The target was a DUF1934 domain-containing protein from Proteocatella. The site lay mostly on its β-strands, extending to nearby loops and a helix.

Target sequence: MKEIVIKIKTVQYDNATKMSDVIELTTEAKYFKKNSSHYLIYEESELSGLEDTTTKIKMTGSKVELKRIGKHDSEMVFEKDRRFESLMTTPMGNIPLEILTNRISFSQQDEPFNLDLEVEYSISLKGLFQGKNVMKIEVI

Starting minibinder, 94 residues: MKIEILKRSFPVPKEGVPEFIKKAIEIFSEYGIKDYEIEEPPEDEDVSKFYKDNSGYARIEFTFDVDEDKESAVAKAIKKIISLVLKFYLKSLN

Predicted complex (target, then binder):
Amino acid sequence: MKEIVIKIKTVQYDNATKMSDVIELTTEAKYFKKNSSHYLIYEESELSGLEDTTTKIKMTGSKVELKRIGKHDSEMVFEKDRRFESLMTTPMGNIPLEILTNRISFSQQDEPFNLDLEVEYSISLKGLFQGKNVMKIEVI
Amino acid sequence: MKIEILKRSFPVPKEGVPEFIKKAIEIFSEYGIKDYEIEEPPEDEDVSKFYKDNSGYARIEFTFDVDEDKESAVAKAIKKIISLVLKFYLKSLN
Repeated sequence: MKEIVIKIKTVQYDNATKMSDVIELTTEAKYFKKNSSHYLIYEESELSGLEDTTTKIKMTGSKVELKRIGKHDSEMVFEKDRRFESLMTTPMGNIPLEILTNRISFSQQDEPFNLDLEVEYSISLKGLFQGKNVMKIEVI
Repeated sequence: MKIEILKRSFPVPKEGVPEFIKKAIEIFSEYGIKDYEIEEPPEDEDVSKFYKDNSGYARIEFTFDVDEDKESAVAKAIKKIISLVLKFYLKSLN
């Protein structure tokens, strides 16, 4: 298990307001490879609205699975042209979550160590939000 | 000590930028936030991709180097900044 520093950049576009929100967080993470899968684990922050939440990302070929565990449970599966449906747990109950993945790019290199993940997707939280996201993760 | 650097950027109508920055600084003062930077960020292709008719807007970027004990104050200030941005932004869309 390797301890690294990652930069997580998210551009979120709100379909209703047409406002683009850009969030960039630099934080510590743990990386390991097991079989043909790559794993990132990091603690979320109140700064991103996800206090007391651990994010685990599994990257296998052209598929990316993201789980949030703790105060803000959720699961997202990214796979090109796949419509993924799930539930997001909130104090008000479970809210339908829908993801449509447009693009994934992942590369990892051992020497020198490097990791780049980019996911572009549409997201819908029923009754709360509908928009488009680009998430980029890189090692610094 | 946990490393946390947060950057947030928002579109603001160009004519409103001086007032927006003044009010943002007042918000930071309200929450005791002293260590921040305010800048215009580099061009961002992902932002341009989603919203191309932005000629009347400037992006204003806030940078925070955040200690663990300051996370809550910064998070609260950002919520007020978001409300402020929405007032300026939505007013300009109509």

The binder's first strand paired with target V22, E24 and T26. Its second helix lay over target V11 and V134, and its third met target E46 and L47. Nothing was tested in a lab: all structures and binding outcomes here are computed predictions. Each mutant was built on the best design so far, called the baseline.

## Mutant 1: I5W, L6H, K7L

Binder I5 and K7 made backbone hydrogen bonds to target T26 and E24. K7 also packed against E24, and L6 against target L47. This mutant's predicted affinity sank far below the baseline. The complex could not be modelled reliably, perhaps because changing consecutive residues upset the strand pairing.

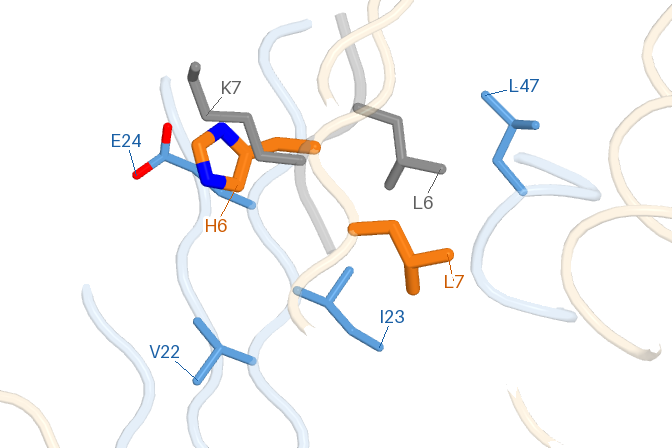
K7L and L6H, overlaid on the earlier pose, by target V22, I23, E24 and L47, with old side chains gray, new ones orange and target residues blue. Dashes in these pictures mark polar contacts in a single prediction; the text goes by what most predictions agree on, which may be fewer bonds.

## Mutant 2: K2R, Y51D

Both sites were in binder loops, K2 grazing target E28 and Y51 grazing target K18 and S20. With these mutations, predicted binding was better, and the mutant became the baseline.

R2 hydrogen-bonded to the backbone of target E44. D51 packed against target M19 and S20 and hydrogen-bonded to S20's backbone and side chain, while binder Y57 gained contact with M19. A short carboxylate plausibly suited these donors better than a bulky ring, though either mutation could have driven the gain.

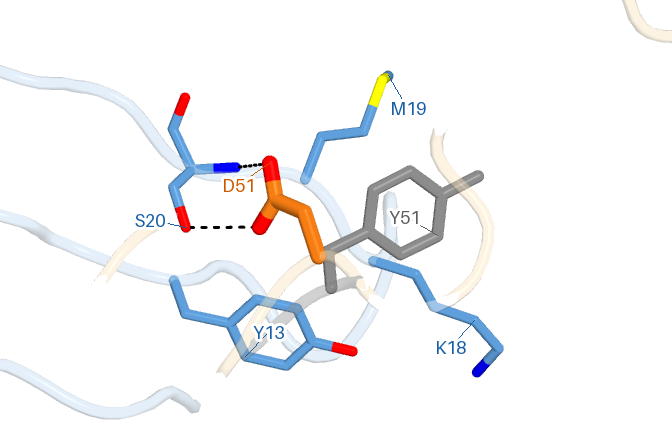
Y51D by target Y13, K18, M19 and S20.

## Mutant 3: I5T, K52D, S72K

Binder I5 paired with target T26, loop residue K52 had no lasting contact, and S72 in the third helix brushed target E46. Introduced together, the mutations impaired predicted binding. T5 kept the pairing, D52 only skimmed target Y13 and K18, and K72 formed no salt bridge with E46. Binder D51 lost its packing against target S20, possibly disturbed by a second negative charge next door.

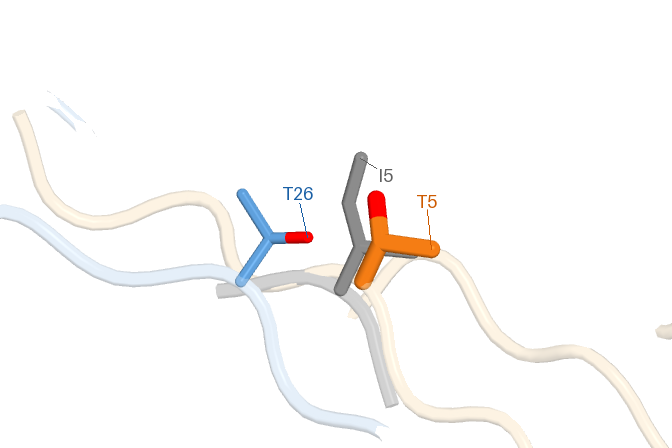
I5T by target T26.

## Mutant 4: K7L, Y57F, V74W

Binder K7 lay against target E24, Y57 on the third strand against target M19, and V74 on the third helix against target L47. Following these mutations, predicted binding was sharply reduced, and no trustworthy pose emerged. K7L, shared with mutant 1, was a suspect because it removed a positive charge beside a glutamate, but tryptophan may also have crowded L47.

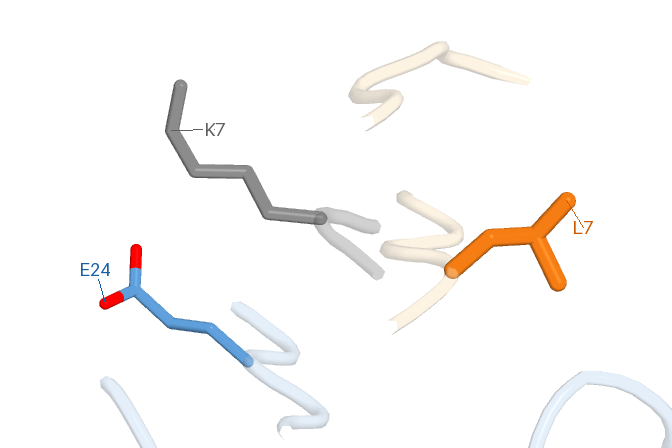
K7L, overlaid on the earlier pose, by target E24.

## Mutant 5: I25K, Y31H

Neither residue, both in the binder's first helix, had a steady hold on the target. The computed verdict was roughly neutral for binding, and the baseline stayed. The new side chains also stayed clear of the interface, which probably explains the tolerance. Binder R2 added hydrogen bonds to target T27 and E43 without evident benefit.

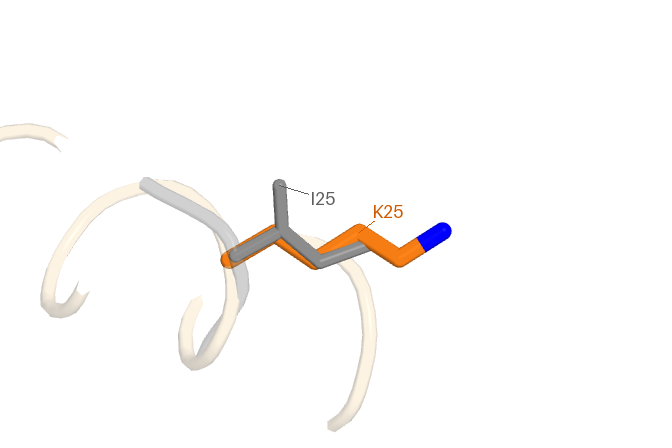
I25K, with no target residue near enough to draw.

## Mutant 6: K7R, A75Q

Binder K7 paired with and rested on target E24, and A75 in the third helix rested on target E46. Predicted affinity fell below the baseline. R7 added a salt bridge to E24 and Q75 still touched E46, but binder D51 and Y57 lost packing against target S20 and M19, respectively. Those losses may have outweighed the new ion pair.

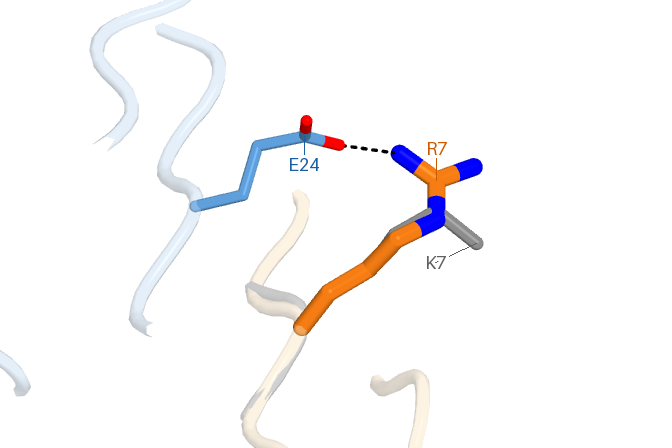
K7R by target E24.

## Mutant 7: L6F, K49H

Binder L6 packed against target L25 and L47. K49, in the second helix, formed a salt bridge with target E120 while sitting near the positive target R103. With this pair, modelled binding was worse.

F6 kept L47 but traded L25 for target I23, and binder E4 lost its packing on L47. H49, shorter and largely uncharged, made no lasting contact. Either the rearranged packing or the missing salt bridge could have been responsible.

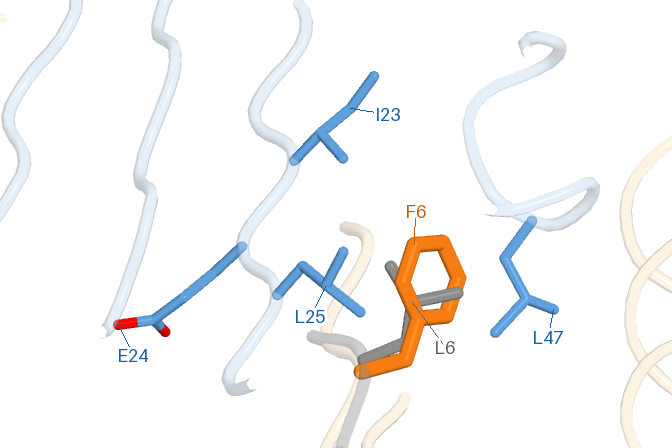
L6F by target I23, E24, L25 and L47.

## Mutant 8: R2S, Y57Q, V74R

Binder R2 hydrogen-bonded to the backbone of target E44, Y57 touched target M19, and V74 touched target L47. In this binder, the trio weakened predicted binding.

S2 sat against target E28 instead, Q57 let go of M19, and R74 stayed on L47. Binder D51 also lost M19 and its bond to the target S20 backbone. New packing appeared elsewhere, but apparently did not make up for these losses.

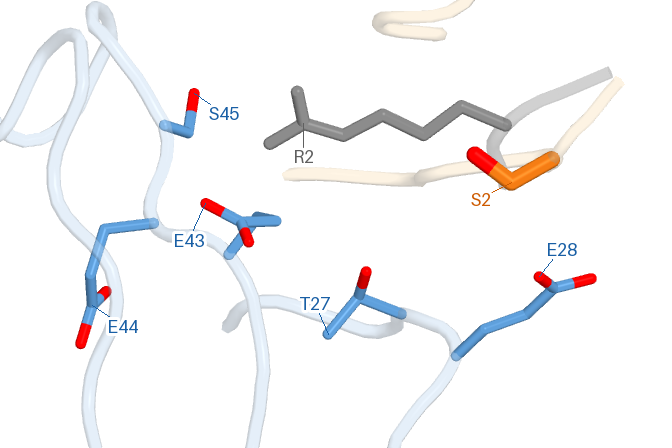
R2S by target T27, E28, E43, E44 and S45.

## Mutant 9: F50Y, S72E, V74I

Binder F50, in the second helix, nestled among target V11, Y13, K132 and V134. S72 brushed target E46, and V74 met target L47. After these changes, predicted binding dropped steeply.

Y50 hydrogen-bonded to target E120 but left V11, perhaps drawn away by its hydroxyl. E72 put an acid near E46, and although I74 kept L47, binder E4 lost both L47 and target S45. The damage may have been spread across both patches.

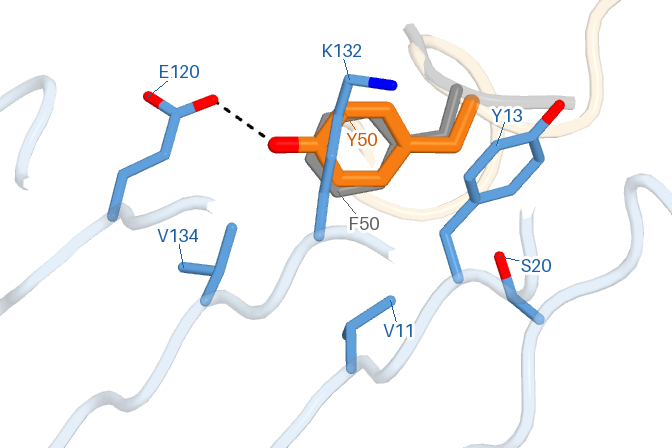
F50Y by target V11, Y13, S20, E120, K132 and V134.

## Mutant 10: P11Q, F50L

Binder P11, on the first strand, touched target M19, and F50 occupied the patch around target V11. The model's verdict was destabilizing for binding.

Q11 kept M19 and hydrogen-bonded to target S20, while binder D51 lost M19 and its bond to the S20 backbone, suggesting competition. L50 retained all of phenylalanine's partners, though a smaller side chain may have covered them less well.

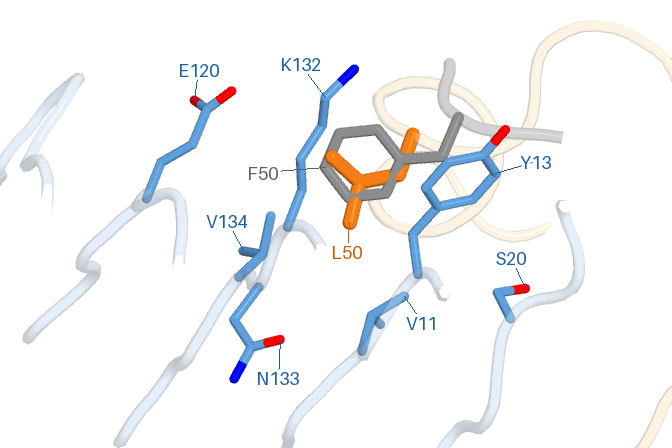
F50L by target V11, Y13, S20, E120, K132, N133 and V134.

## Mutant 11: D44Q, F50Y, V74T

Binder loop residue D44 formed a salt bridge with target K9, while F50 and V74 covered target V11 and L47. The mutant's computed affinity slipped below the baseline.

Q44 kept only a hydrogen bond to K9, though binder D46 picked up a salt bridge there. Y50 again exchanged V11 for target E120, and the more polar T74 stayed on L47. The repeat suggested that tyrosine sat differently from phenylalanine, although it was never tried alone.

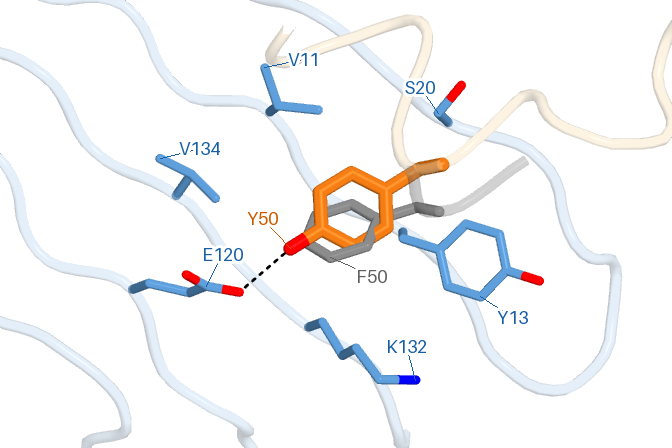
F50Y by target V11, Y13, S20, E120, K132 and V134.

## Mutant 12: I5L, F50M

Binder I5 paired with target T26, and F50 touched target V11, Y13, K132 and V134. Under these mutations, binding was predicted to be worse. L5 preserved the pairing, but M50 lost K132. Binder K49 lost its bridge to target E120, and binder E4 released target S45 and L47. Flexible methionine may have positioned the second helix less firmly than a ring.

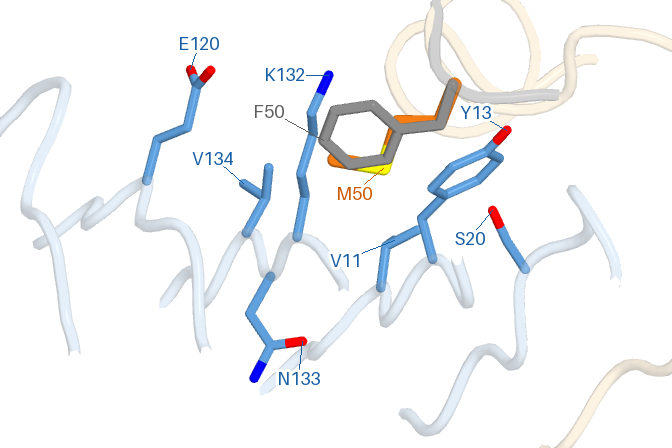
F50M by target V11, Y13, S20, E120, K132, N133 and V134.

## Mutant 13: P11H, Y57F, Y89N

All three binder residues packed against target M19, and Y89, in the third helix, also reached target T17. Once introduced, the mutations impaired modelled binding.

H11 and F57 kept M19, and H11 hydrogen-bonded to the backbone of target S20, while binder R59 lost its own bond there. N89 made no steady contact, probably being too short to replace the ring.

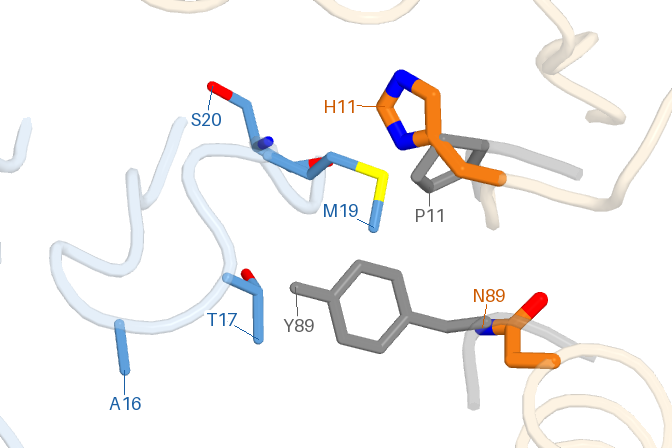
P11H and Y89N by target A16, T17, M19 and S20.

## Mutant 14: E43Q, Y89V

Binder E43 sat in a loop with no regular target partner, while Y89 spanned target T17 and M19. Following the change, predicted binding was reduced. Q43 remained unengaged, and V89 kept M19 but lost T17. As in mutant 13, a shorter residue at 89 seemed the likelier cause.

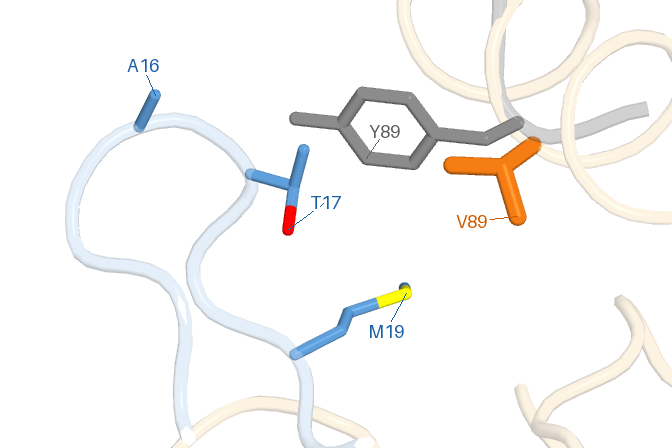
Y89V by target A16, T17 and M19.

## Mutant 15: E4S, F10K

On the binder's first strand, E4 hydrogen-bonded to target S45 and packed against target L47, while F10 skimmed target D21. The predicted verdict was strongly destabilizing for binding.

Neither replacement held a contact, the pose shifted, and binder Y89 lost target T17. Serine probably lacked glutamate's reach, and losing phenylalanine may have loosened the binder's own packing.

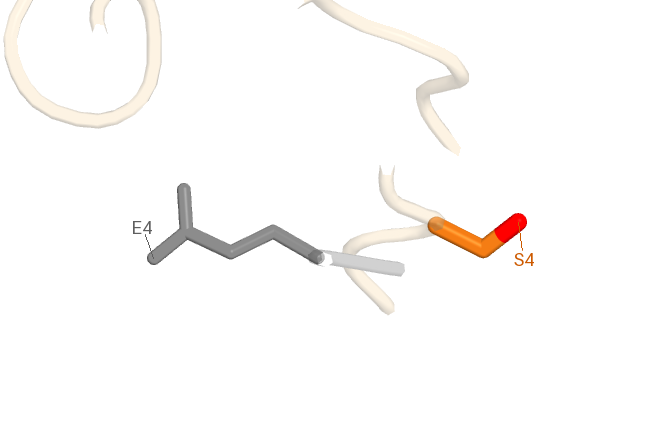
E4S, with the old binder overlaid on the new pose and no target residue near enough to draw.

## Mutant 16: I5T, E71M, I82R

Binder I5 paired with target T26. In the third helix, E71 grazed target S45, E46 and L47, and I82 had no steady contact. Predicted affinity rose above the baseline, and this mutant replaced it.

T5 kept the pairing, M71 packed against L47, and R82 only brushed target D21. Binder S72 gained a hydrogen bond to E46, and binder S9 and F10 settled against target V22 and D21. Methionine plausibly helped by covering a leucine and removing an acid near E46, but no mutation was isolated.

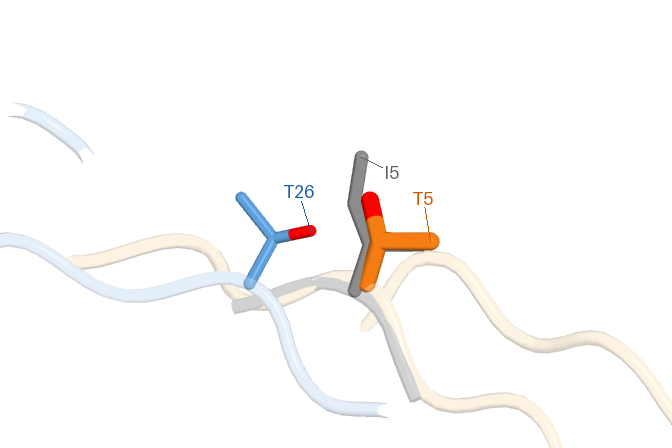
I5T by target T26.

## Mutant 17: I33V, K52D

Neither binder loop residue had a lasting target contact. With both mutations, computed binding was worse. V33 stayed unengaged, D52 packed against target K18, and binder V47 gained target S20. These contacts did not explain the drop, though K52D had also appeared in mutant 3.

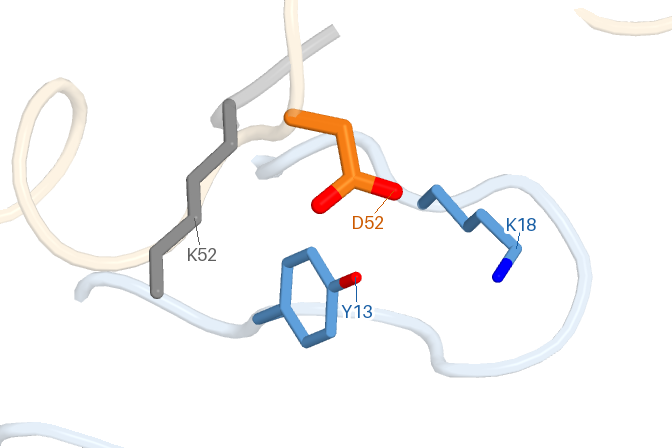
K52D by target Y13 and K18.

## Mutant 18: D46A, F50W

Binder D46, in the second helix, packed against target V11 and V134 and formed a salt bridge with target K136, despite the nearby acidic target E118. F50 shared those valines. Together, the mutations severely impaired predicted binding.

A46 kept the valines but could form no salt bridge. W50, perhaps too large for the patch, moved toward target K18 and S20, keeping only target Y13 of its old partners. Binder K49 also lost target E120.

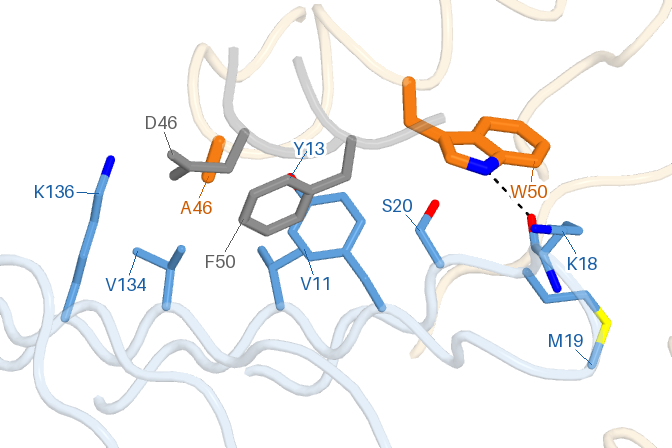
F50W and D46A by target V11, Y13, K18, M19, S20, V134 and K136.

## What the predictions favored

Mutant 16 was the best design, carrying K2R, I5T, Y51D, E71M and I82R. Its modelled interface was confident, and its predicted binding was far better than the start's.

Final sequence: MRIETLKRSFPVPKEGVPEFIKKAIEIFSEYGIKDYEIEEPPEDEDVSKFDKDNSGYARIEFTFDVDEDKMSAVAKAIKKIRSLVLKFYLKSLN

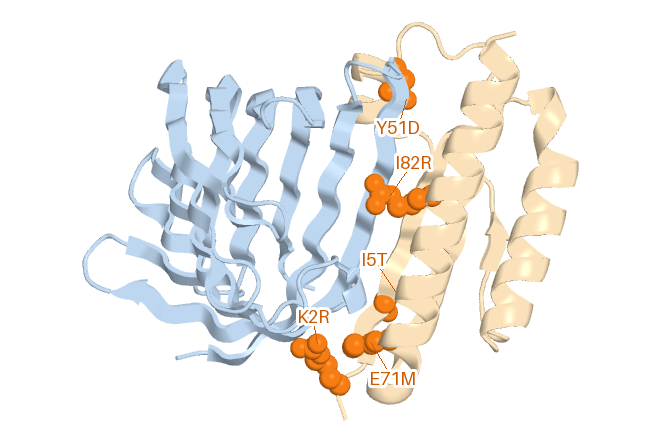
The final complex, with the target pale blue, the binder pale orange and side chains changed from the start as orange spheres.

Because mutations always came in groups, individual preferences remain inferences. The predictions favored an intact first strand, with binder positions 5, 7 and 9 pairing with target T26, E24 and V22. Position 5 paired through its backbone and accepted threonine, while both mutants with leucine at 7 lost a reliable pose.

Target L47 was best served by aliphatic binder residues L6, V66, M71 and V74, with the long, polar E4 alongside. Around target V11 and V134, the predictions favored phenylalanine at binder position 50: every mutant with a smaller, larger or hydroxyl-bearing replacement fared worse. Binder D44, E45, D46 and K49 framed that patch with charges complementary to target K9, K136 and E120.

Near target T17, M19 and S20, the favored binder residues were a short hydrogen-bond acceptor, D51, and the rings of P11, Y57 and Y89. The predictions argued against shortening positions 4 or 89, putting aspartate at 52, and adding polar contacts at the expense of existing packing.